Side-chain replacements in a minibinder against a KTSC domain-containing protein

The target is a KTSC domain-containing protein, or possibly one domain of it, with this sequence: MKREKVESSVIAAVGYDADLKVLELKFTSGACYRYTQVDELLHARLMTAPSLGRFFDREIRDLKPSEQIG

The binder is a 93-residue minibinder that starts from this sequence: GNEDLSPLDPKESVLILVSAGEVHLLERKGGEVEFNNEGIRVDARKLLRFLRRRGIPFRALRLPDGNPEVFFRVPKSKLKAVMREVRKFRIPQ

Backbone model:
């Protein structure tokens, strides 16, 4: 999955597959995670949030199934 | 339930997200989503009134600071006409 760099102290890059509803996050730590059940609205809200890191912590991190992939 | 979900095909429609008045267009390119910031702010109350009057399904949420988040979907063939109406609700920066 292709990831795009973003402006955040916590998240380095974001990738999204709208057919699979899969969000991939590369963190500034270098860790990479895959989140599932992320619909287009949730992804759009993340990408337009004032703080991607705070949005992720609040709406995604502990609410969506996840897997470390790198 | 008995909810009448009238889902438009995501590949043949555009998702419009208005976050704290800022208008973004999101278009599917296969499995990827392309974002386009329209560079305008709109009055959310006028937008919601328009959506209700036209029977366009939408969702309205609130950001933590209380500002509205509104999203709705339009067919690509109707995007120009809908955006002409949405731009009428523009507010100064």
């Amino acid at each position: 999955m292709k990831r795009e760099k973003v402006e955040s102290s916590v998240i380095a890059a974001v990738g999204y597959d709208a057919d699979l509803k899969v969000l991939e996050l590369k963190f500034t730590s270098g860790a990479c995670y895959r989140y599932t059940q992320v619909d287009e609205l949730l992804h759009a809200r993340l990408m337009t949030a004032p703080s991607l890191g705070r949005f992720f912590d609040r709406e995604i991190r502990d609410l969506k199934p996840s897997e470390q992939i790198g | 339930g008995n909810e009448d979900l009238s889902p438009l095909d995501p590949k043949e429609s555009v998702l419009i997200l208005v976050s704290a008045g800022e208008v973004h267009l999101l278009e599917r390119k296969g499995g990827e989503v392309e974002f386009n910031n329209e560079g305008i702010r709109v009055d959310a109350r006028k937008l919601l009134r328009f959506l209700r009057r036209r029977g366009i399904p939408f969702r309205a949420l609130r950001l933590p600071d209380g500002n509205p988040e509104v999203f709705f979907r339009v067919p690509k063939s109707k995007l120009k006409a809908v955006m002409r109406e949405v731009r009428k609700f523009r507010i100064p920066q």

The site on the target is largely helical, with Glu40, Leu41, His43, Ala44, Arg45, Met47, Thr48 and Arg58 all in helices. Strands contribute Tyr16, Asp17 and Lys21, and loops contribute Ala18, Asp19 and Asp39. The binder meets this surface mainly with side chains from five strands.

Nothing here is measured; all structures and binding outcomes are computational predictions. Each mutant is made from, and compared with, the best design so far, called the reference.

What replacing binder arginine 28 with histidine does, basically, is sharply reduce predicted binding. In the starting design, Arg28 on the second strand lies against target Ala18 and forms salt bridges with target Asp19 and Glu40. The mutant cannot be placed on the target with confidence. Histidine is shorter and mostly neutral, so it probably cannot serve the two carboxylates as arginine does. Arg28 stays.

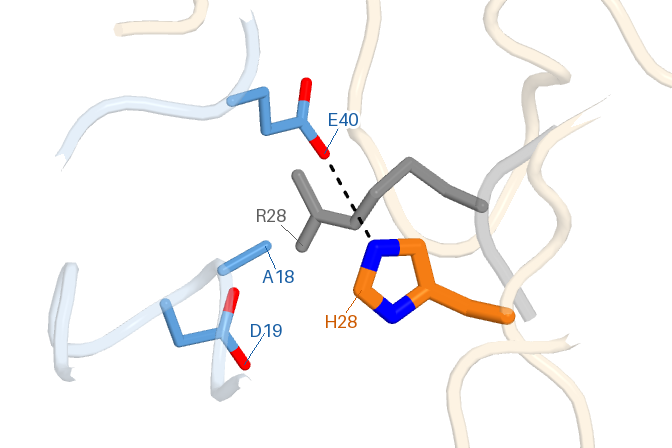
Arginine 28 to histidine, with the old side chain in gray, the new one in orange, and target Ala18, Asp19 and Glu40 in blue. Here and below, any dashes link polar atoms that lie close in one sampled model; the description keeps to bonds found in a majority of the models.

The glycine 31 to serine mutant is predicted to bind the target far more avidly than the reference. This binder loop position makes a backbone-to-backbone hydrogen bond with target Ala18. Serine keeps the bond and adds a side chain that rests against target Asp19. The added contact may help, as may a loop that is less flexible without glycine. This mutant becomes the reference.

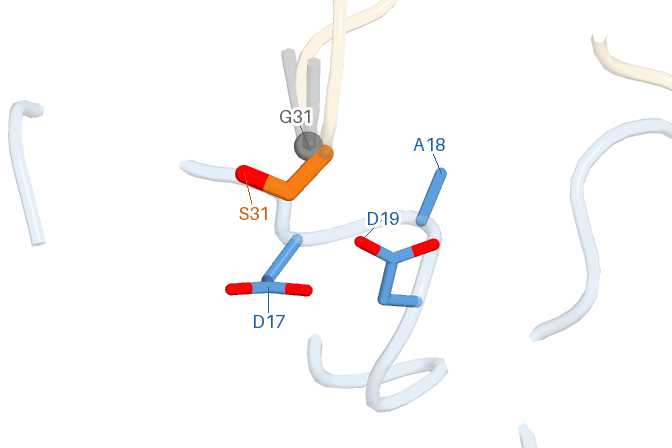
Glycine 31 to serine, with target Asp17, Ala18 and Asp19.

The predicted binding outcome for serine 31 to aspartate, against this new reference, is a large loss. The hydrogen bond to target Ala18 and the packing against Asp19 disappear, and the aspartate only grazes target Tyr16, Asp17 and Ala18. Repulsion from the target's two nearby aspartates is a likely cause. Ser31 is kept.

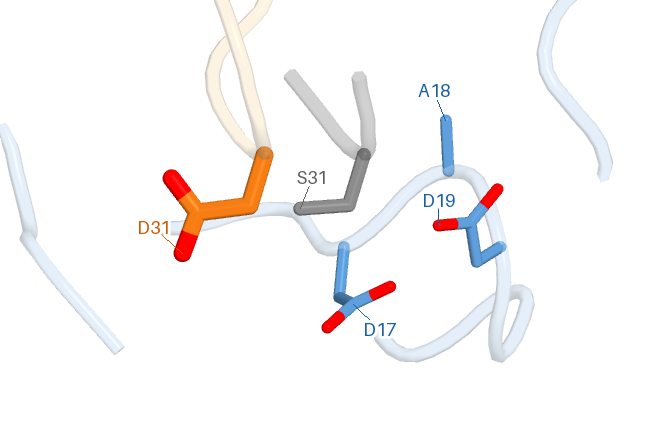
Serine 31 to aspartate, with target Asp17, Ala18 and Asp19.

Changing leucine 61 to phenylalanine basically leaves predicted binding as it was. On the binder's fourth strand, leucine contacts target Arg45, and the larger ring reaches target Leu41 as well. Meanwhile, binder Pro64 loses its contact with target Arg58, so the changes may offset each other. The reference keeps Leu61.

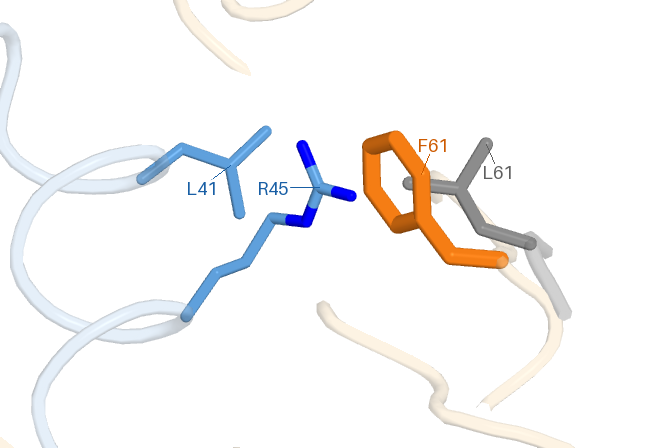
Leucine 61 to phenylalanine, with target Leu41 and Arg45.

The glutamate 3 to alanine mutant is expected to bind about as well as the reference. Glu3, in the binder's N-terminal loop, sits near the like charge of target Asp39, while alanine makes no lasting contact. Removing the charge brings no clear benefit, perhaps because a mobile chain end can already avoid much of the repulsion. Glu3 remains.

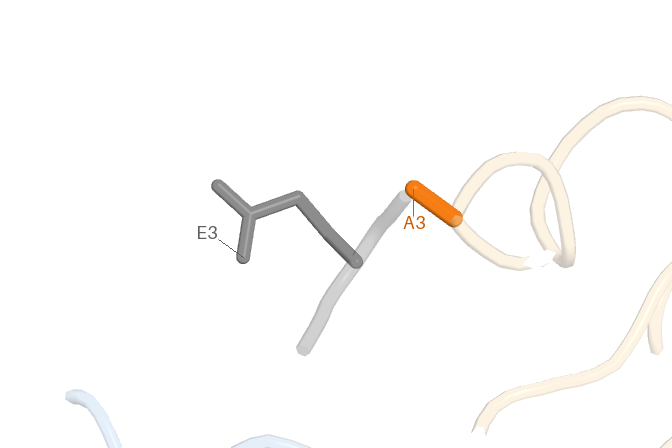
Glutamate 3 to alanine, with the old binder laid onto the new pose and no target residue near enough to draw.

For arginine 59 to proline, the computed outcome against the reference is a wash. Arg59, on the binder's fourth strand, only brushes target Leu41, and proline has no steady partner. Proline usually suits strands poorly, yet no penalty shows here. The arginine seems to contribute little, and the reference is unchanged.

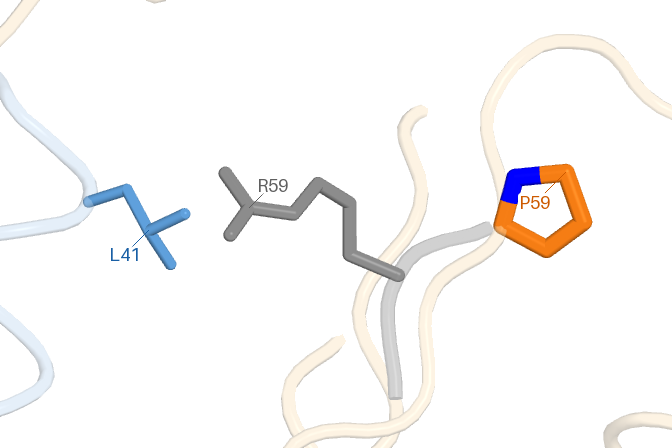
Arginine 59 to proline, with target Leu41.

What arginine 28 to alanine does is greatly weaken predicted binding. A methyl group cannot reproduce the arginine's salt bridges to target Asp19 and Glu40, and offers little to replace its packing against Ala18 and Glu40. No reliable bound arrangement emerges. Together with the histidine result, this suggests that the acidic patch needs a long, positively charged partner. Arg28 is retained.

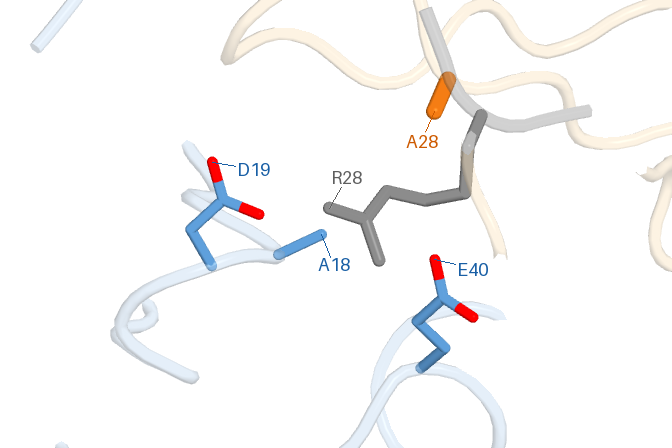
Arginine 28 to alanine, with target Ala18, Asp19 and Glu40.

The glutamate 69 to arginine mutant is predicted to bind far less avidly than the reference. Glu69, on the binder's fifth strand, forms a salt bridge with target Arg45. Arginine instead hydrogen-bonds to target Thr48, including its backbone. Those bonds apparently do not make up for losing the ion pair and bringing a positive charge toward Arg45. Glu69 stays.

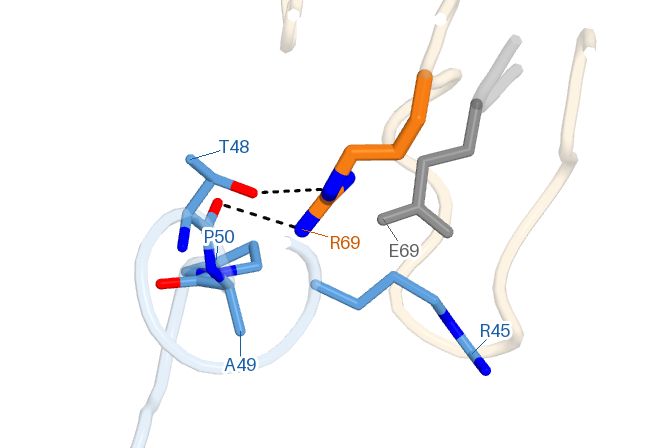
Glutamate 69 to arginine, with target Arg45, Thr48, Ala49 and Pro50.

The modelled outcome for phenylalanine 35 to tryptophan, compared with the reference, is a loss. From the binder's third strand, Phe35 lies against target His43, Ala44 and Met47, whereas tryptophan only skims Met47 and Thr48. The bigger ring probably cannot settle onto the same part of the helix. Binder Asn2 gains a hydrogen bond to the backbone of target Leu41, and binder Val33 gains contact with target His43, but these do not rescue the mutant. Phe35 is kept.

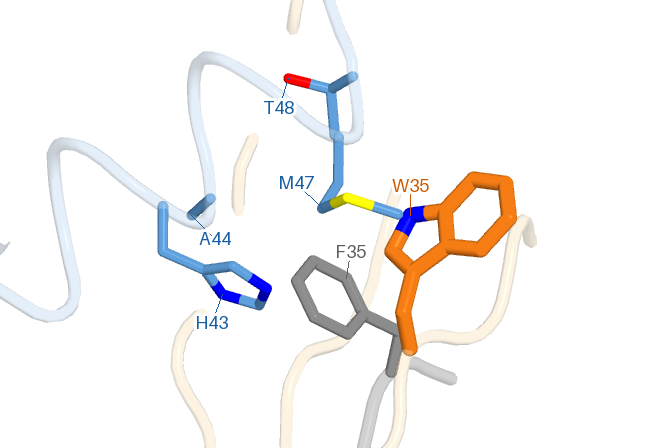
Phenylalanine 35 to tryptophan, with target His43, Ala44, Met47 and Thr48.

Changing phenylalanine 71 to glutamate reduces predicted binding. Phe71, on the binder's fifth strand, touches target Leu41 and Arg45. Glutamate keeps only the Leu41 contact, and binder Leu61 also comes away from Arg45. The cost may come from placing a carboxylate against a hydrophobic leucine, or from disturbing the neighbouring packing. The replacement is dropped.

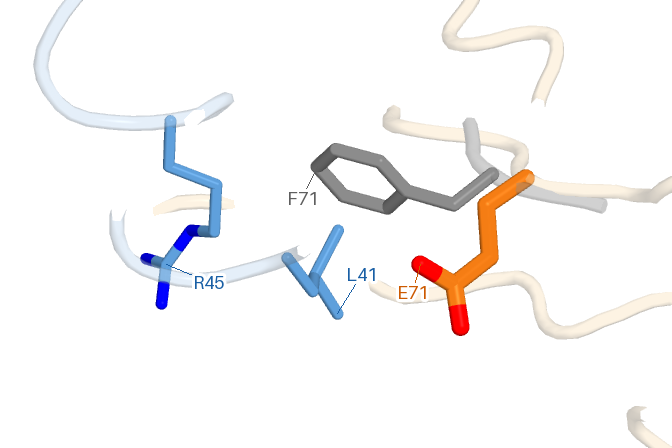
Phenylalanine 71 to glutamate, with target Leu41 and Arg45.

The serine 31 to isoleucine mutant is expected to bind much less avidly than the reference. Serine holds the backbone bond to target Ala18 and sits against Asp19, but the mutant gives no trustworthy pose from which to read contacts. A hydrophobic, beta-branched side chain may suit neither the shape of the binder loop nor its acidic surroundings. Ser31 remains.

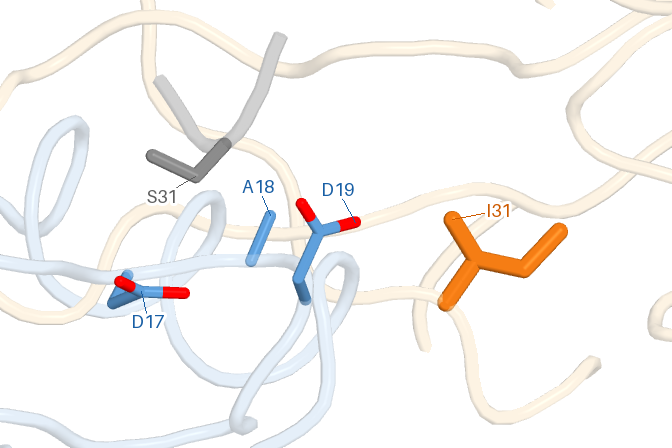
Serine 31 to isoleucine, with the mutant laid onto the earlier design's pose beside target Asp17, Ala18 and Asp19.

The predicted binding outcome for leucine 26 to phenylalanine, with the reference as the point of comparison, is a gain. Leu26, on the binder's second strand, contacts target Ala44, and phenylalanine covers both Ala44 and Thr48. The small alanine plausibly leaves room for a broad ring on the helix surface. Other contacts shift too: binder Leu17 gains target Arg45 and binder Val33 gains target His43, while binder Phe35 loses target Ala44 and binder Pro64 loses target Arg58. The reference now carries Phe26 along with Ser31.

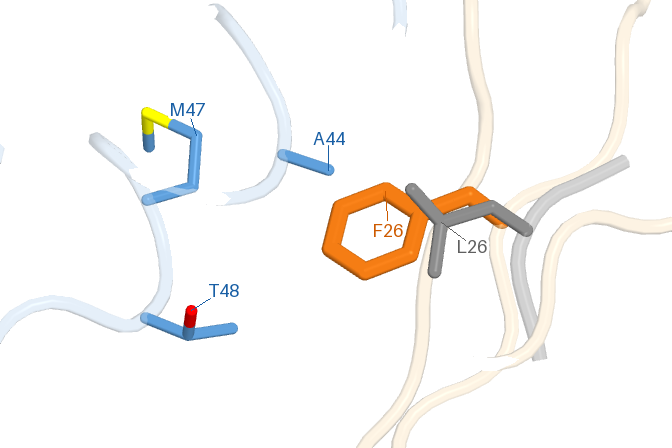
Leucine 26 to phenylalanine, with target Ala44, Met47 and Thr48.

What asparagine 2 to isoleucine does, basically, is leave predicted binding where it was. Asn2, in the binder's N-terminal loop, leans on target Leu41, and isoleucine finds no consistent contact. That interaction appears dispensable. The reference keeps Asn2.

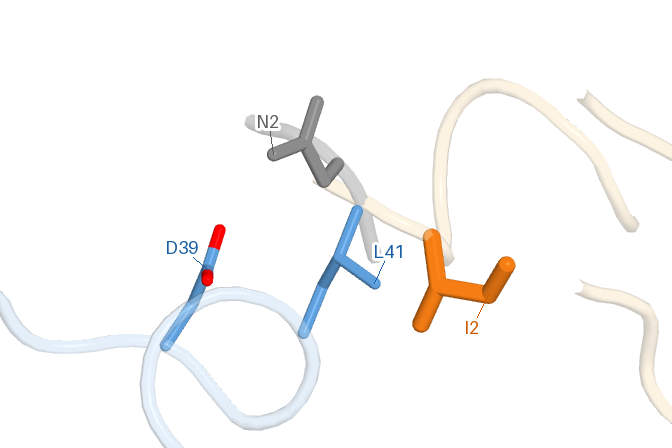
Asparagine 2 to isoleucine, with target Asp39 and Leu41.

The glutamate 3 to serine mutant is predicted to bind much as the reference does. Binder Glu3 makes only glancing contact with target Asp39 and Leu41, and serine makes none that persists. Binder Pro64 regains target Arg58 without evident benefit. As with alanine, the side chain at position 3 seems to matter little, and Glu3 stays.

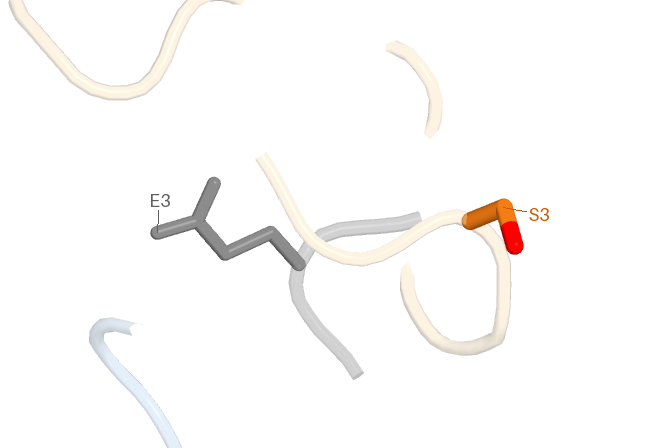
Glutamate 3 to serine, with the old binder laid onto the new pose and no target residue near enough to draw.

For leucine 17 to tryptophan, the computed outcome is a large loss. Leu17, on the binder's first strand, fits against target Ala44, Arg45 and Thr48. Tryptophan keeps the latter two and adds a hydrogen bond to Thr48, but gives up Ala44. Its bulk probably spoils the close fit between strand and helix, where binder Phe26 also sits. Leu17 is retained.

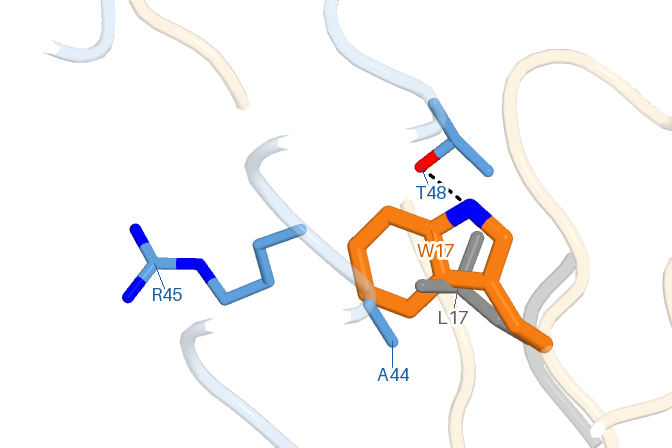
Leucine 17 to tryptophan, with target Ala44, Arg45 and Thr48.

Changing proline 64 to asparagine leaves modelled binding essentially unchanged. In this binder loop, proline lies just within reach of target Arg58, and asparagine forms a hydrogen bond with it. A bond at the rim of an interface may be worth little more than the bonds to water that it replaces. Pro64 remains.

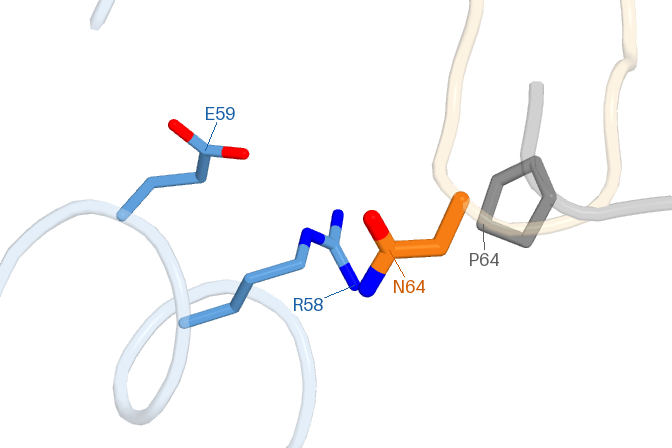
Proline 64 to asparagine, with target Arg58 and Glu59.

The serine 31 to histidine mutant is expected to bind about as avidly as the reference. Histidine preserves the backbone bond to target Ala18 and the contact with Asp19, and also lies against Asp17. The position therefore has room for a larger polar residue, which suggests that isoleucine's difficulty is its branching or hydrophobicity more than its size. With no clear gain, Ser31 is kept.

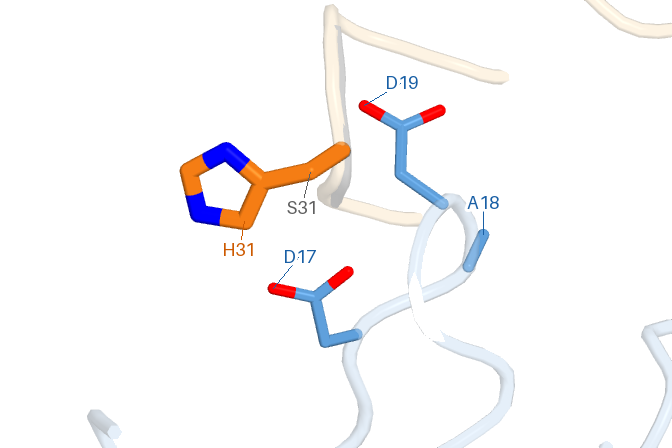
Serine 31 to histidine, with target Asp17, Ala18 and Asp19.

The predicted outcome for serine 31 to aspartate, now in the reference that carries Phe26, is again a large loss. This time the backbone bond to target Ala18 survives, and the side chain lies against Asp17 and Asp19, with its negative charge close to that of Asp17. Histidine makes similar contacts without penalty, so charge repulsion is the likeliest explanation. Ser31 stays.

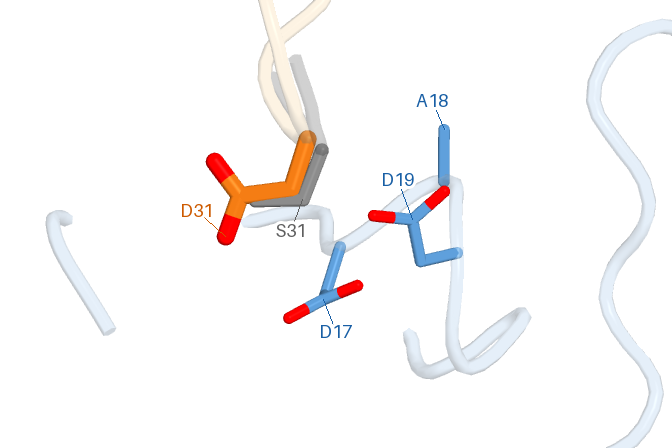
Serine 31 to aspartate in the Phe26 binder, with target Asp17, Ala18 and Asp19.

What phenylalanine 71 to alanine does, basically, is boost predicted binding. The ring's packing against target Leu41 and Arg45 gives way to a faint touch on Leu41. Elsewhere, binder Pro64 regains target Arg58, binder Val33 loses target His43, and binder Glu3 comes near the like charge of target Asp39. These contacts do not explain the gain. Alanine might relieve crowding without adding the charge that glutamate brings, although the two replacements are made in different references. This mutant becomes the reference.

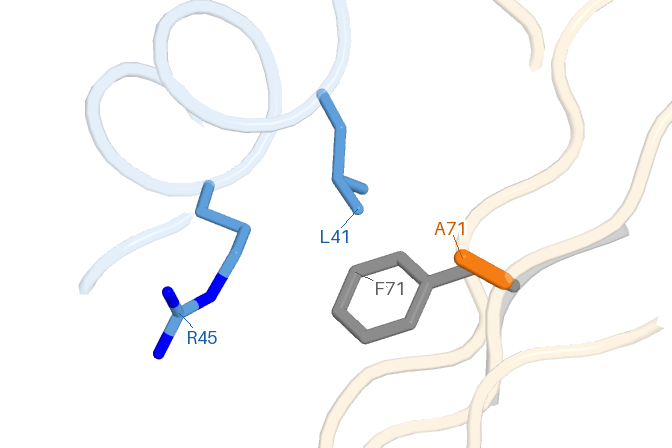
Phenylalanine 71 to alanine, with target Leu41 and Arg45.

The best design overall combines glycine 31 to serine, leucine 26 to phenylalanine and phenylalanine 71 to alanine. It is predicted to bind far better than the start, and its interface is modelled with confidence. Its sequence is: GNEDLSPLDPKESVLILVSAGEVHLFERKGSEVEFNNEGIRVDARKLLRFLRRRGIPFRALRLPDGNPEVAFRVPKSKLKAVMREVRKFRIPQ

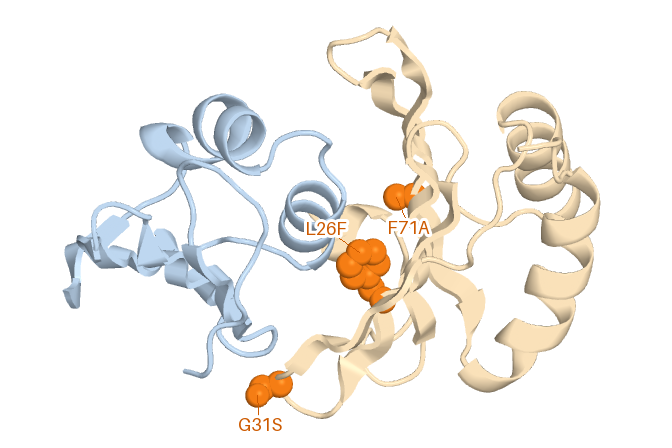
The whole final complex, with the target in pale blue, the binder in pale orange, and the side chains that differ from the start as orange spheres.

Against this target, the predictions favor a binder that matches charge at two places. Binder Arg28 pairs with target Asp19 and Glu40, and binder Glu69 pairs with target Arg45. In the final model, binder Lys11 and Arg73 add salt bridges to Asp19 and Glu40 respectively, though neither is tested by replacement. At binder position 31, the favored residue is polar and not acidic, serine or histidine, with its backbone bonded to target Ala18.

Over target Ala44, Met47 and Thr48, the predictions favor hydrophobic side chains of fitting size: leucine at binder position 17 and phenylalanine at 26 and 35. A small alanine is favored at 71, next to target Leu41. The replacements tried at binder positions 2, 3, 59, 61 and 64 make little difference. The predictions argue against histidine or alanine at 28, aspartate or isoleucine at 31, tryptophan at 17 or 35, a reversed charge at 69, and glutamate at 71.